The target, a DUF1508 domain-containing protein, had the sequence: MSAQWTWTYLDADGKPMSGGALVTSGFPSQSEAESWLGEEWRDLADAGVDSVTLHHEDAVVYGPMSLRPAQ

The starting antibody Fv had the sequences: VH: QVQLVQSGAEVKKPGASVKVSCKASGYTITDHLMNWMRQAPGQGLEWMGWIVWFIPARTYADKFQGRVTFTLDTSISTAYMELSRLRSDDTAVYYCAREGRIGSGGIYVLDIWGQGTLVTVSS VL: DVVMTQSPLSLPVTLGQPASISCRSSQSLLGSNGNTYLHWYLQKPGQSPQLLIYLVSNRASGVPDRFSGSGSGTDFTLKISRVEAEDVGVYYCMQNLNGPATFGQGTKLEIK

Folding the sequences together gives this model.
């Protein structure tokens, strides 16, 4: 099975989130995972997601990245 | 018409900063990743990084860490790239480009590019 | 980062003759869905780059059928069956399977 890219989500208390509109299945490329975030970040924030972390298989690529506007 | 329009050419001295703007029209700027590239004279394209509206920690190429900042002003549909501590080898044309969907299968490419902004760094 | 290597870097061609450009990646561009994340861009003189071919072999909208792409894994080719004057410019291969997205050095196509 070729490598996949996945997002994980934390709420404002740092607790893992899942379910609903939160896509946890893999993306076939980093660009697709990142472009999906660019399209969906409002819906994620509205669902209570505070931060996202990008994974490539078992490795963290980056994150957690806050979905809150920079101040 | 979807388009990206960049600010005009800049001439800077070493050590200064430059801020290039990229105004989007025909789409909602916060719906797509914005990428920044540059192209030095006679050289190929070099990816600098990308931004989405709410990421306070931006994804930047390693060589630009600490010198580049990407921002967005959604009220005027405009993205910005600021590069500080300029050196002569930062002389380049700087491009913004969005990632957009192509075909029906969820594939993303850099589909719309700005016209480029020449930044010249000279003593 | 994934290194993209093009050859030749300069390609003078007689009008009406074919042209061929090679691109090699430092690692496989095959994704888990069976797609290969290799794309070609054309930068015409004085213009910004524009998408030409996506996923190895698919022509972008408005691209003439004299342009074709092929390849797999790490080795890719862009062909122009009959070069026309409007084909002049710099051709780039680009990958976006693994971040950061990376481009080849470019191949400058000129009419000789």
């Amino acid at each position: 099975m070729s490598a996949q890219w996945t997002w994980t989500y934390l709420d404002a208390d740092g607790k893992p989130m899942s379910g609903g509109a939160l896509v946890t299945s893999g993306f076939p490329s980093q660009s697709e995972a990142e472009s999906w975030l660019g399209e969906e970040w409002r819906d994620l924030a509205d669902a209570g997601v505070d931060s996202v972390t990008l994974h490539h298989e078992d490795a963290v690529v980056y994150g957690p990245m806050s979905l809150r506007p920079a101040q | 018409q979807v388009q990206l329009v960049q600010s005009g050419a800049e001439v800077k001295k070493p050590g200064a900063s430059v801020k290039v703007s990229c105004k989007a029209s025909g789409y909602t700027i916060t719906d797509h990743l914005m990428n920044w590239m540059r192209q030095a004279p006679g050289q190929g394209l070099e990816w600098m990084g990308w931004i989405v509206w709410f990421i306070p920690a931006r994804t930047y190429a390693d060589k630009f860490q600490g010198r580049v900042t990407f921002t967005l002003d959604t009220s005027i549909s405009t993205a910005y790239m600021e590069l500080s501590r300029l050196r002569s080898d930062d002389t380049a044309v700087y491009y913004c480009a969005r990632e957009g969907r192509i075909g029906s299968g969820g594939i993303y490419v850099l589909d719309i590019w700005g016209q480029g902004t020449l930044v010249t760094v000279s003593s | 980062d994934v290194v993209m290597t093009q050859s030749p870097l300069s390609l003078p061609v007689t009008l009406g003759q074919p042209a061929s450009i090679s691109c090699r990646s430092s690692q496989s561009l095959l994704g888990s869905n069976g797609n290969t994340y290799l794309h070609w861009y054309l930068q015409k003189p004085g213009q910004s780059p524009q998408l030409l071919i996506y996923l190895v072999s698919n022509r972008a909208s408005g691209v003439p059928d004299r342009f074709s792409g092929s390849g797999s894994g790490t080795d890719f080719t862009l062909k122009i069956s009959r070069v026309e004057a409007e084909d002049v410019g710099v051709y780039y291969c680009m990958q976006n399977l693994n971040g950061p997205a990376t481009f080849g050095q470019g191949t400058k196509l000129e009419i000789k």

The site centred on a helical stretch of the target, from Q30 to R42, which presented acidic E32, E34 and E39 and aromatic W41. Target W5, P28 and the loop around M65 flanked it. Numbering is sequential along each chain, and antibody residues are marked heavy or light. All structures and outcomes were computed rather than measured, and may not reflect real binding.

The first design, light L97Y/N98V, was predicted to bind better than the start and became the running best. In CDR-L3, Y97 kept the leucine's contact with target S29 and its backbone hydrogen bond to target Q30, while also reaching target W5. Light V98 lay against that tryptophan, as the asparagine had. A more hydrophobic cover for the indole may have helped, although neither substitution was tested alone.

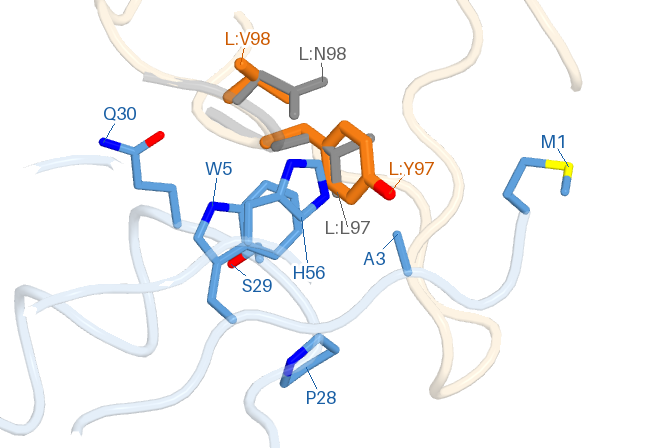
Light L97Y/N98V near target W5, S29 and Q30, with old side chains gray, new ones orange and target residues blue. Here and below, any dashes link polar atoms that lie close in one sampled model; the text counts only contacts that most of the models share.

Heavy W53D with light G99S was modelled as affinity-reducing. The CDR-H2 tryptophan had only grazed target L67 and P69, whereas the aspartate met target W41 and formed a salt bridge with R42. The serine added a hydrogen bond to target E34. These polar gains perhaps failed to repay the cost of desolvation and lost bulk.

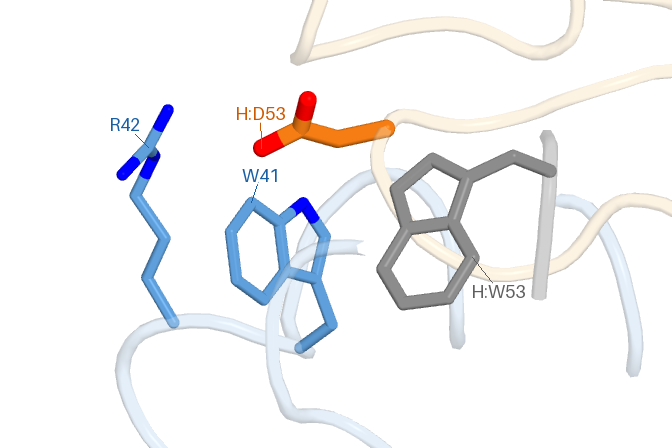
Heavy W53D near target W41 and R42, with the old binder laid onto the new pose.

Heavy L33F with light S32I was a large predicted impairment. The leucine had rested against target E34 and S35, and the serine had hydrogen-bonded to target Q4. The variant could not be placed reliably, so crowding by the larger side chains remained a conjecture.

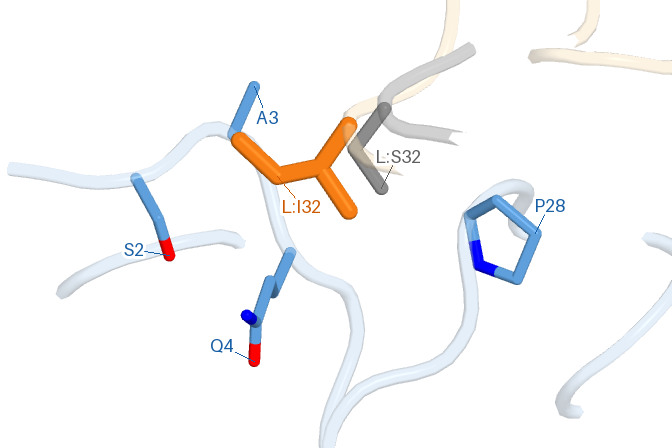
Light S32I near target S2, Q4 and P28.

Under light Y97V, binding was expected to be disfavoured. Valine preserved the contacts with target S29 and Q30 but no longer reached W5, suggesting that the tyrosine's length and ring were useful here.

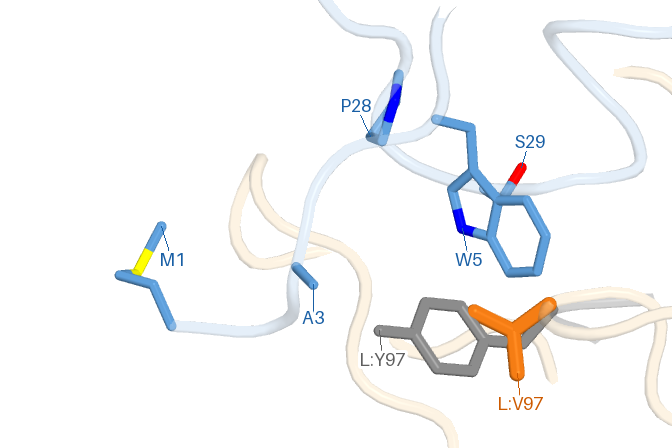
Light Y97V near target W5, P28 and S29.

Heavy W53A was judged far worse than the running best in predicted binding. Alanine touched target W41, but the salt bridge from heavy R101 to target E39 disappeared, as did contacts of light S32. The tryptophan's own marginal contacts did not explain so large a loss; it may have supported the wider binding geometry.

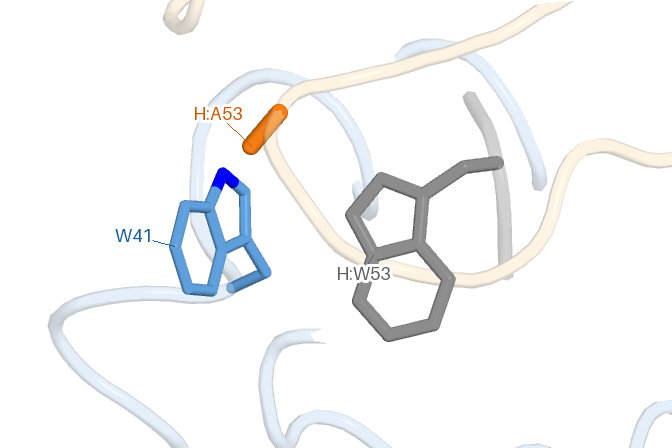
Heavy W53A beside target W41, with the old binder laid onto the new pose.

Heavy W50Y reduced the computed affinity. Tyrosine stayed against target E34, hydrogen-bonded to it and reached S31, but the antibody shifted, and CDR-L1 contacts around target S2, P28 and S29 were lost or rearranged. That movement may have outweighed the local gain.

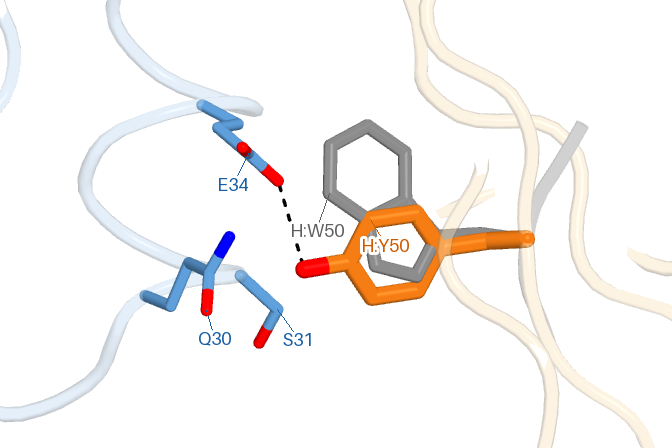
Heavy W50Y near target S31 and E34, with the old binder laid onto the new pose.

For light N33F/N96E, the prediction was a severe impairment. Light N33 had lain against target P28, and light N96 had hydrogen-bonded to target S31. No dependable complex emerged, although an added negative charge near the acidic helix was a plausible liability.

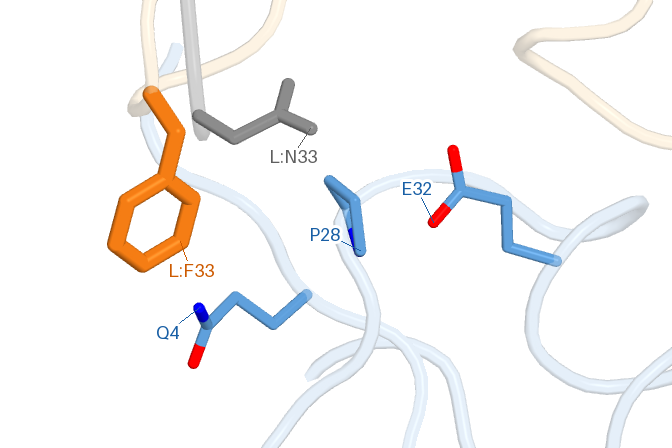
Light N33F near target Q4, P28 and E32, with the variant laid onto the earlier design's pose.

Heavy F54A/I55A was expected to favour binding and became the running best. The phenylalanine had only brushed target S66, while the isoleucine had packed against target M65. Both alanines made little contact, and heavy W50 now met M65 instead. Trimming CDR-H2 may have let the loop settle more comfortably against the target.

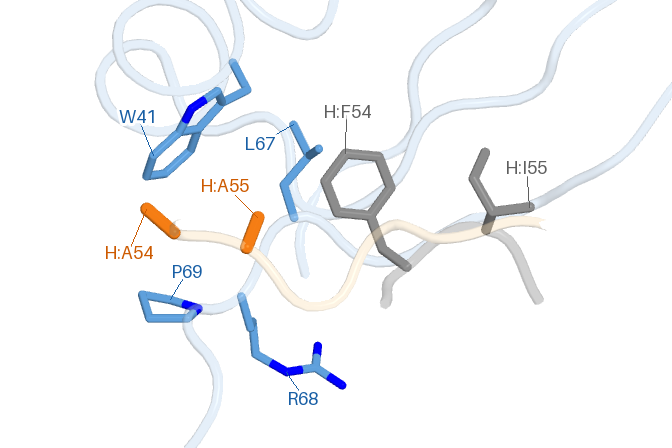
Heavy F54A/I55A near target W41, R68 and P69, with the old binder laid onto the new pose.

Light A101R was judged better in modelled binding and was carried forward. The alanine in CDR-L3 had made no stable contact, whereas arginine reached target S31 and formed a salt bridge with E34. Pairing with the acidic helix apparently outweighed the loss of a bond between the backbones of light N96 and target S31.

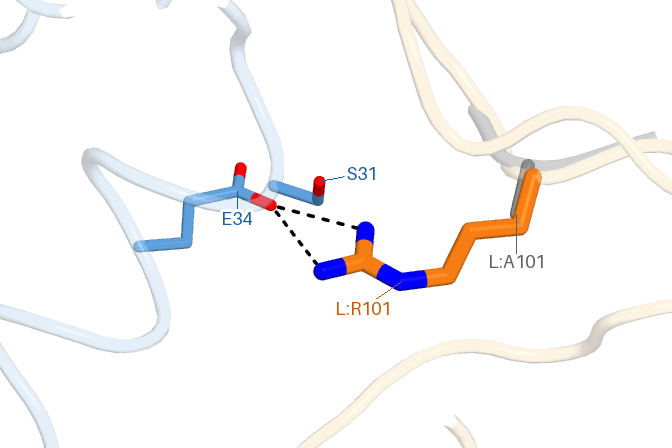
Light A101R near target S31 and E34.

Heavy G106Y was predicted to be affinity-neutral and was not retained. Like glycine, the tyrosine only skimmed target E32, so the added ring in CDR-H3 seemed to find little to engage.

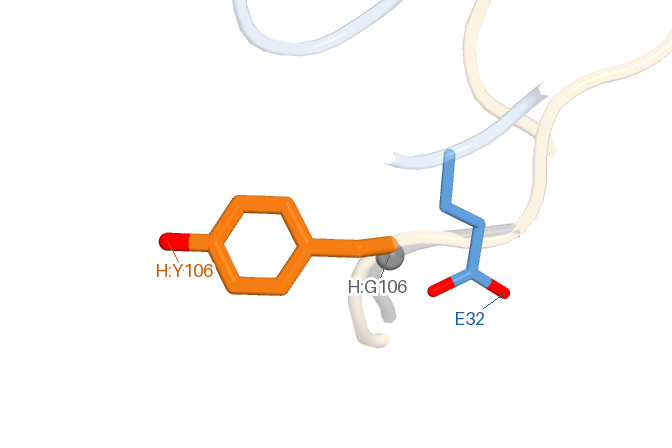
Heavy G106Y beside target E32.

Heavy A54S with light Y97L was computed to be a probable impairment. Serine gained contact with target W41, and leucine kept the tyrosine's partners, target W5, S29 and Q30. The contacts therefore left the decline unexplained, though leucine may have covered the indole less well.

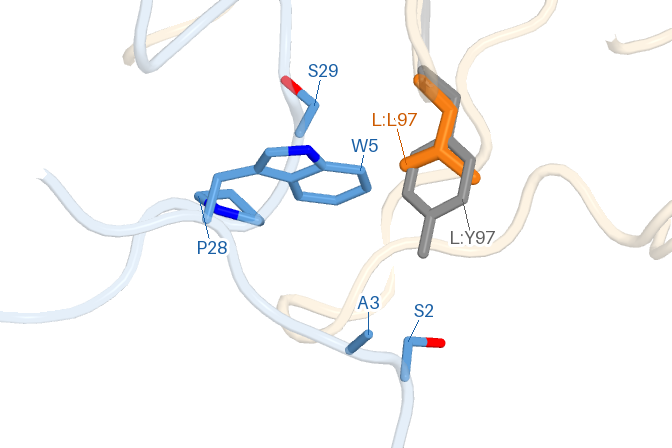
Light Y97L near target W5, P28 and S29.

With light N96L/V98W, the modelled interaction was disfavoured. Leucine kept a backbone hydrogen bond to target S31 but could not supply the asparagine's side-chain bond. Tryptophan extended from target W5 to H56, while light S32 lost its bond to target Q4. The extra packing may not have compensated for the polar losses.

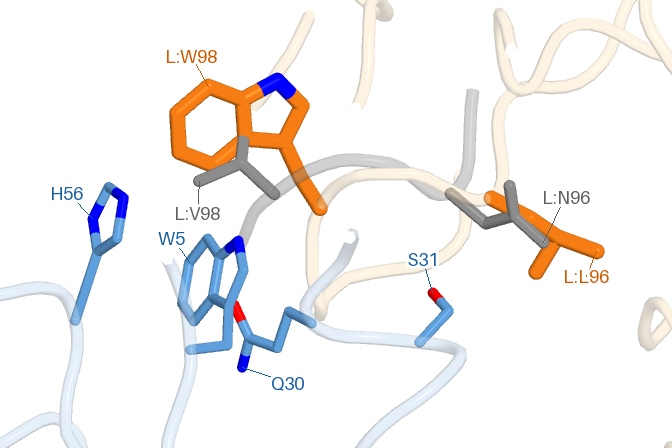
Light N96L/V98W near target W5, S31 and H56.

Heavy R101Y with light Y97L was predicted to bind worse than the running best. The leucine again preserved the existing contacts, but heavy Y101 found no lasting partner where arginine had paired with target E39. The missing salt bridge was a likely contributor, though its effect was not isolated.

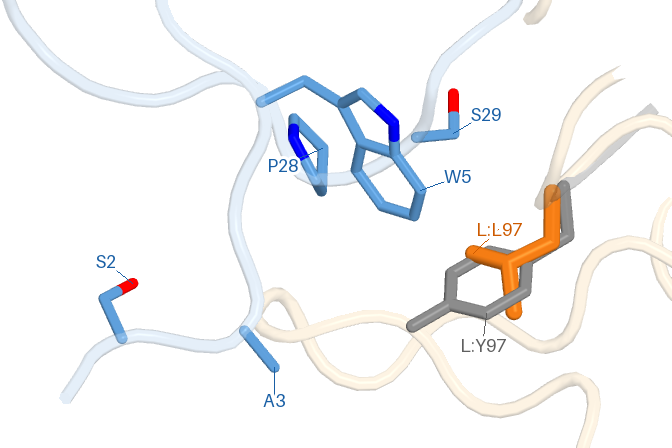
Light Y97L beside target A3, W5 and S29.

Heavy L33P with light Y97L sharply reduced the predicted affinity. In CDR-H1, proline touched target S35 and G38 rather than E34 and S35, and heavy W50 lost both its hydrogen bond to target E34 and its contact with M65. Light L97 kept the tyrosine's partners. The steeper fall than in the other Y97L designs hinted that proline disturbed the fit around the helix.

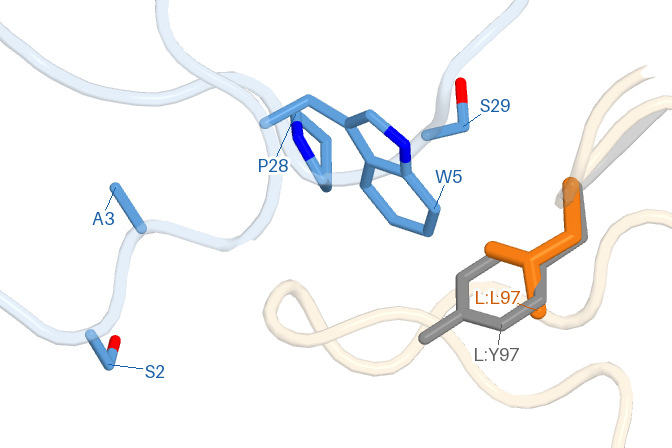
Light Y97L with target W5, P28 and S29.

Heavy L33E/W50K was a probable major impairment in the model. Lysine formed a salt bridge with target E34 but gave up the tryptophan's contact with M65, and glutamate scarcely reached the helix on which leucine had rested. Neighbouring contacts with target G38, W41 and R42 were also lost. A new charge pair seemingly could not replace this packing, particularly with a carboxylate introduced nearby.

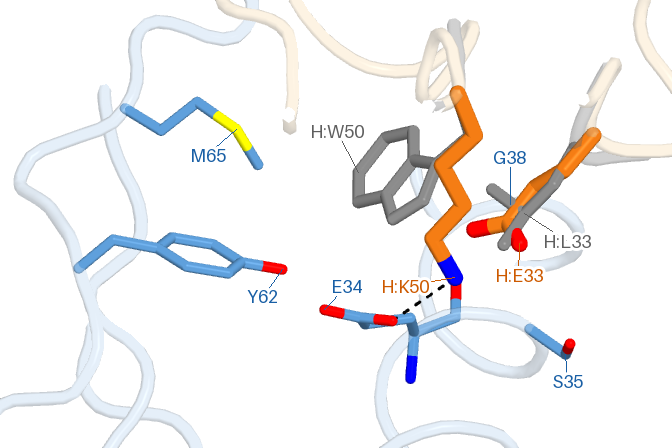
Heavy L33E/W50K near target E34, S35, G38 and M65.

Under light G31M, interaction was expected to be disfavoured. Methionine packed against target A3 and P28, where glycine had made little contact, but light N33 lost its hold on P28 and light S32 its bond to target Q4. The larger residue appeared to displace its CDR-L1 neighbours.

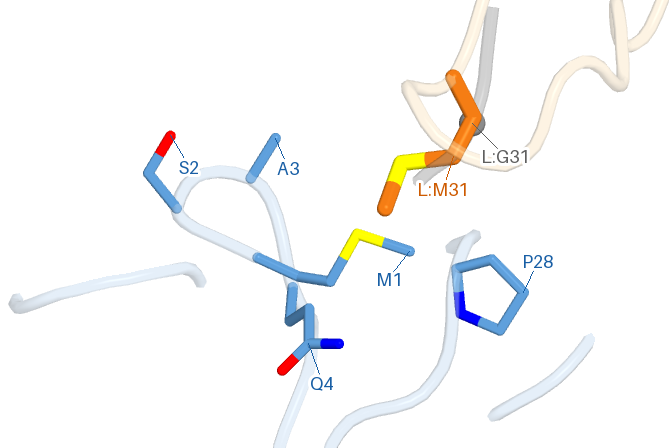
Light G31M near target A3, Q4 and P28.

Heavy Y108H with light Y37R was judged far worse in computed binding. Histidine hydrogen-bonded to target E32 and E39 but no longer packed against E39, while arginine turned a hydrogen bond with E32 into a salt bridge. These contacts did not account for the size of the loss; the shape of one or both tyrosines may have mattered more than added polar pairing.

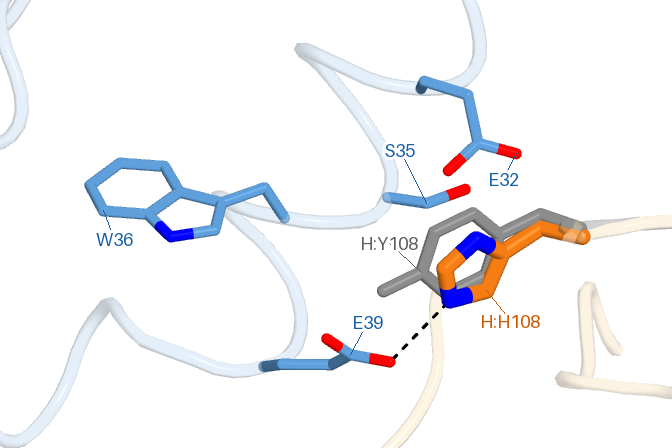
Heavy Y108H near target E32, S35 and E39.

Heavy G106H was modelled as affinity-neutral, leaving the running best unchanged. Histidine, like glycine and tyrosine, only grazed target E32, consistent with a tolerant position at the rim of the interface.

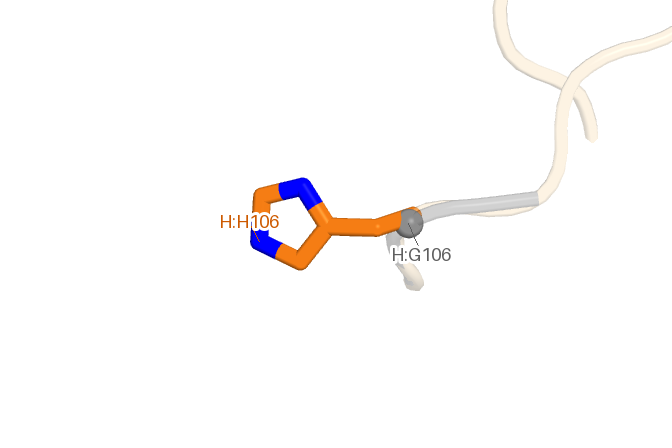
Heavy G106H, with no target residue close enough to be drawn.

The best design overall combined heavy F54A/I55A with light L97Y/N98V/A101R. It was predicted to bind far better than the start, through a confidently modelled interface, and had the sequences: VH: QVQLVQSGAEVKKPGASVKVSCKASGYTITDHLMNWMRQAPGQGLEWMGWIVWAAPARTYADKFQGRVTFTLDTSISTAYMELSRLRSDDTAVYYCAREGRIGSGGIYVLDIWGQGTLVTVSS VL: DVVMTQSPLSLPVTLGQPASISCRSSQSLLGSNGNTYLHWYLQKPGQSPQLLIYLVSNRASGVPDRFSGSGSGTDFTLKISRVEAEDVGVYYCMQNYVGPRTFGQGTKLEIK

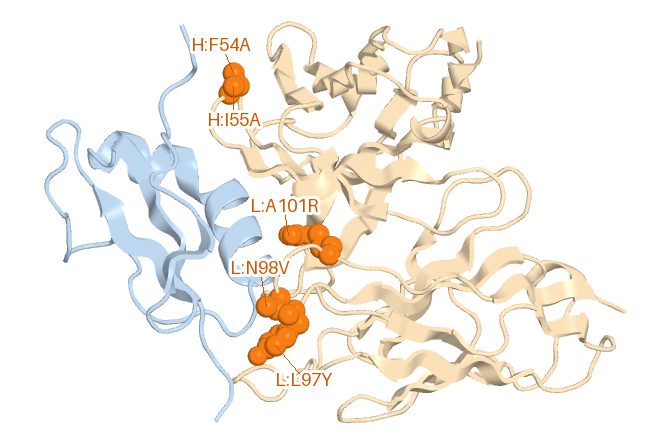
The whole final complex, with the target pale blue, the binder pale orange and side chains that differ from the start as orange spheres.

Taken together, the predictions favoured a binder that met the acidic helix with both positive charge and close packing. Arginines at light 101 and heavy 101 paired with target E34 and E39, respectively. Around them, heavy L33 and W50 provided hydrophobic surface, while heavy Y108 and light Y37 combined ring packing with hydrogen bonds to target glutamates. In CDR-L3, the preferred arrangement was a small hydrogen-bonding amide at light 96 for target S31, with aromatic Y97 and compact V98 against target W5. In CDR-H2, it was small residues at heavy 54 and 55 beside a bulky W53, which in the final complex lay against target L37, W41 and L67.

The predictions disfavoured shrinking heavy W50, heavy W53 or light Y97, and every design that replaced heavy L33 or added bulk at light 31 to 33 fared worse. Heavy 106 tolerated larger residues without benefit. A new salt bridge improved predicted binding when it came from a previously idle position, but not in designs that gave up an aromatic side chain to make one.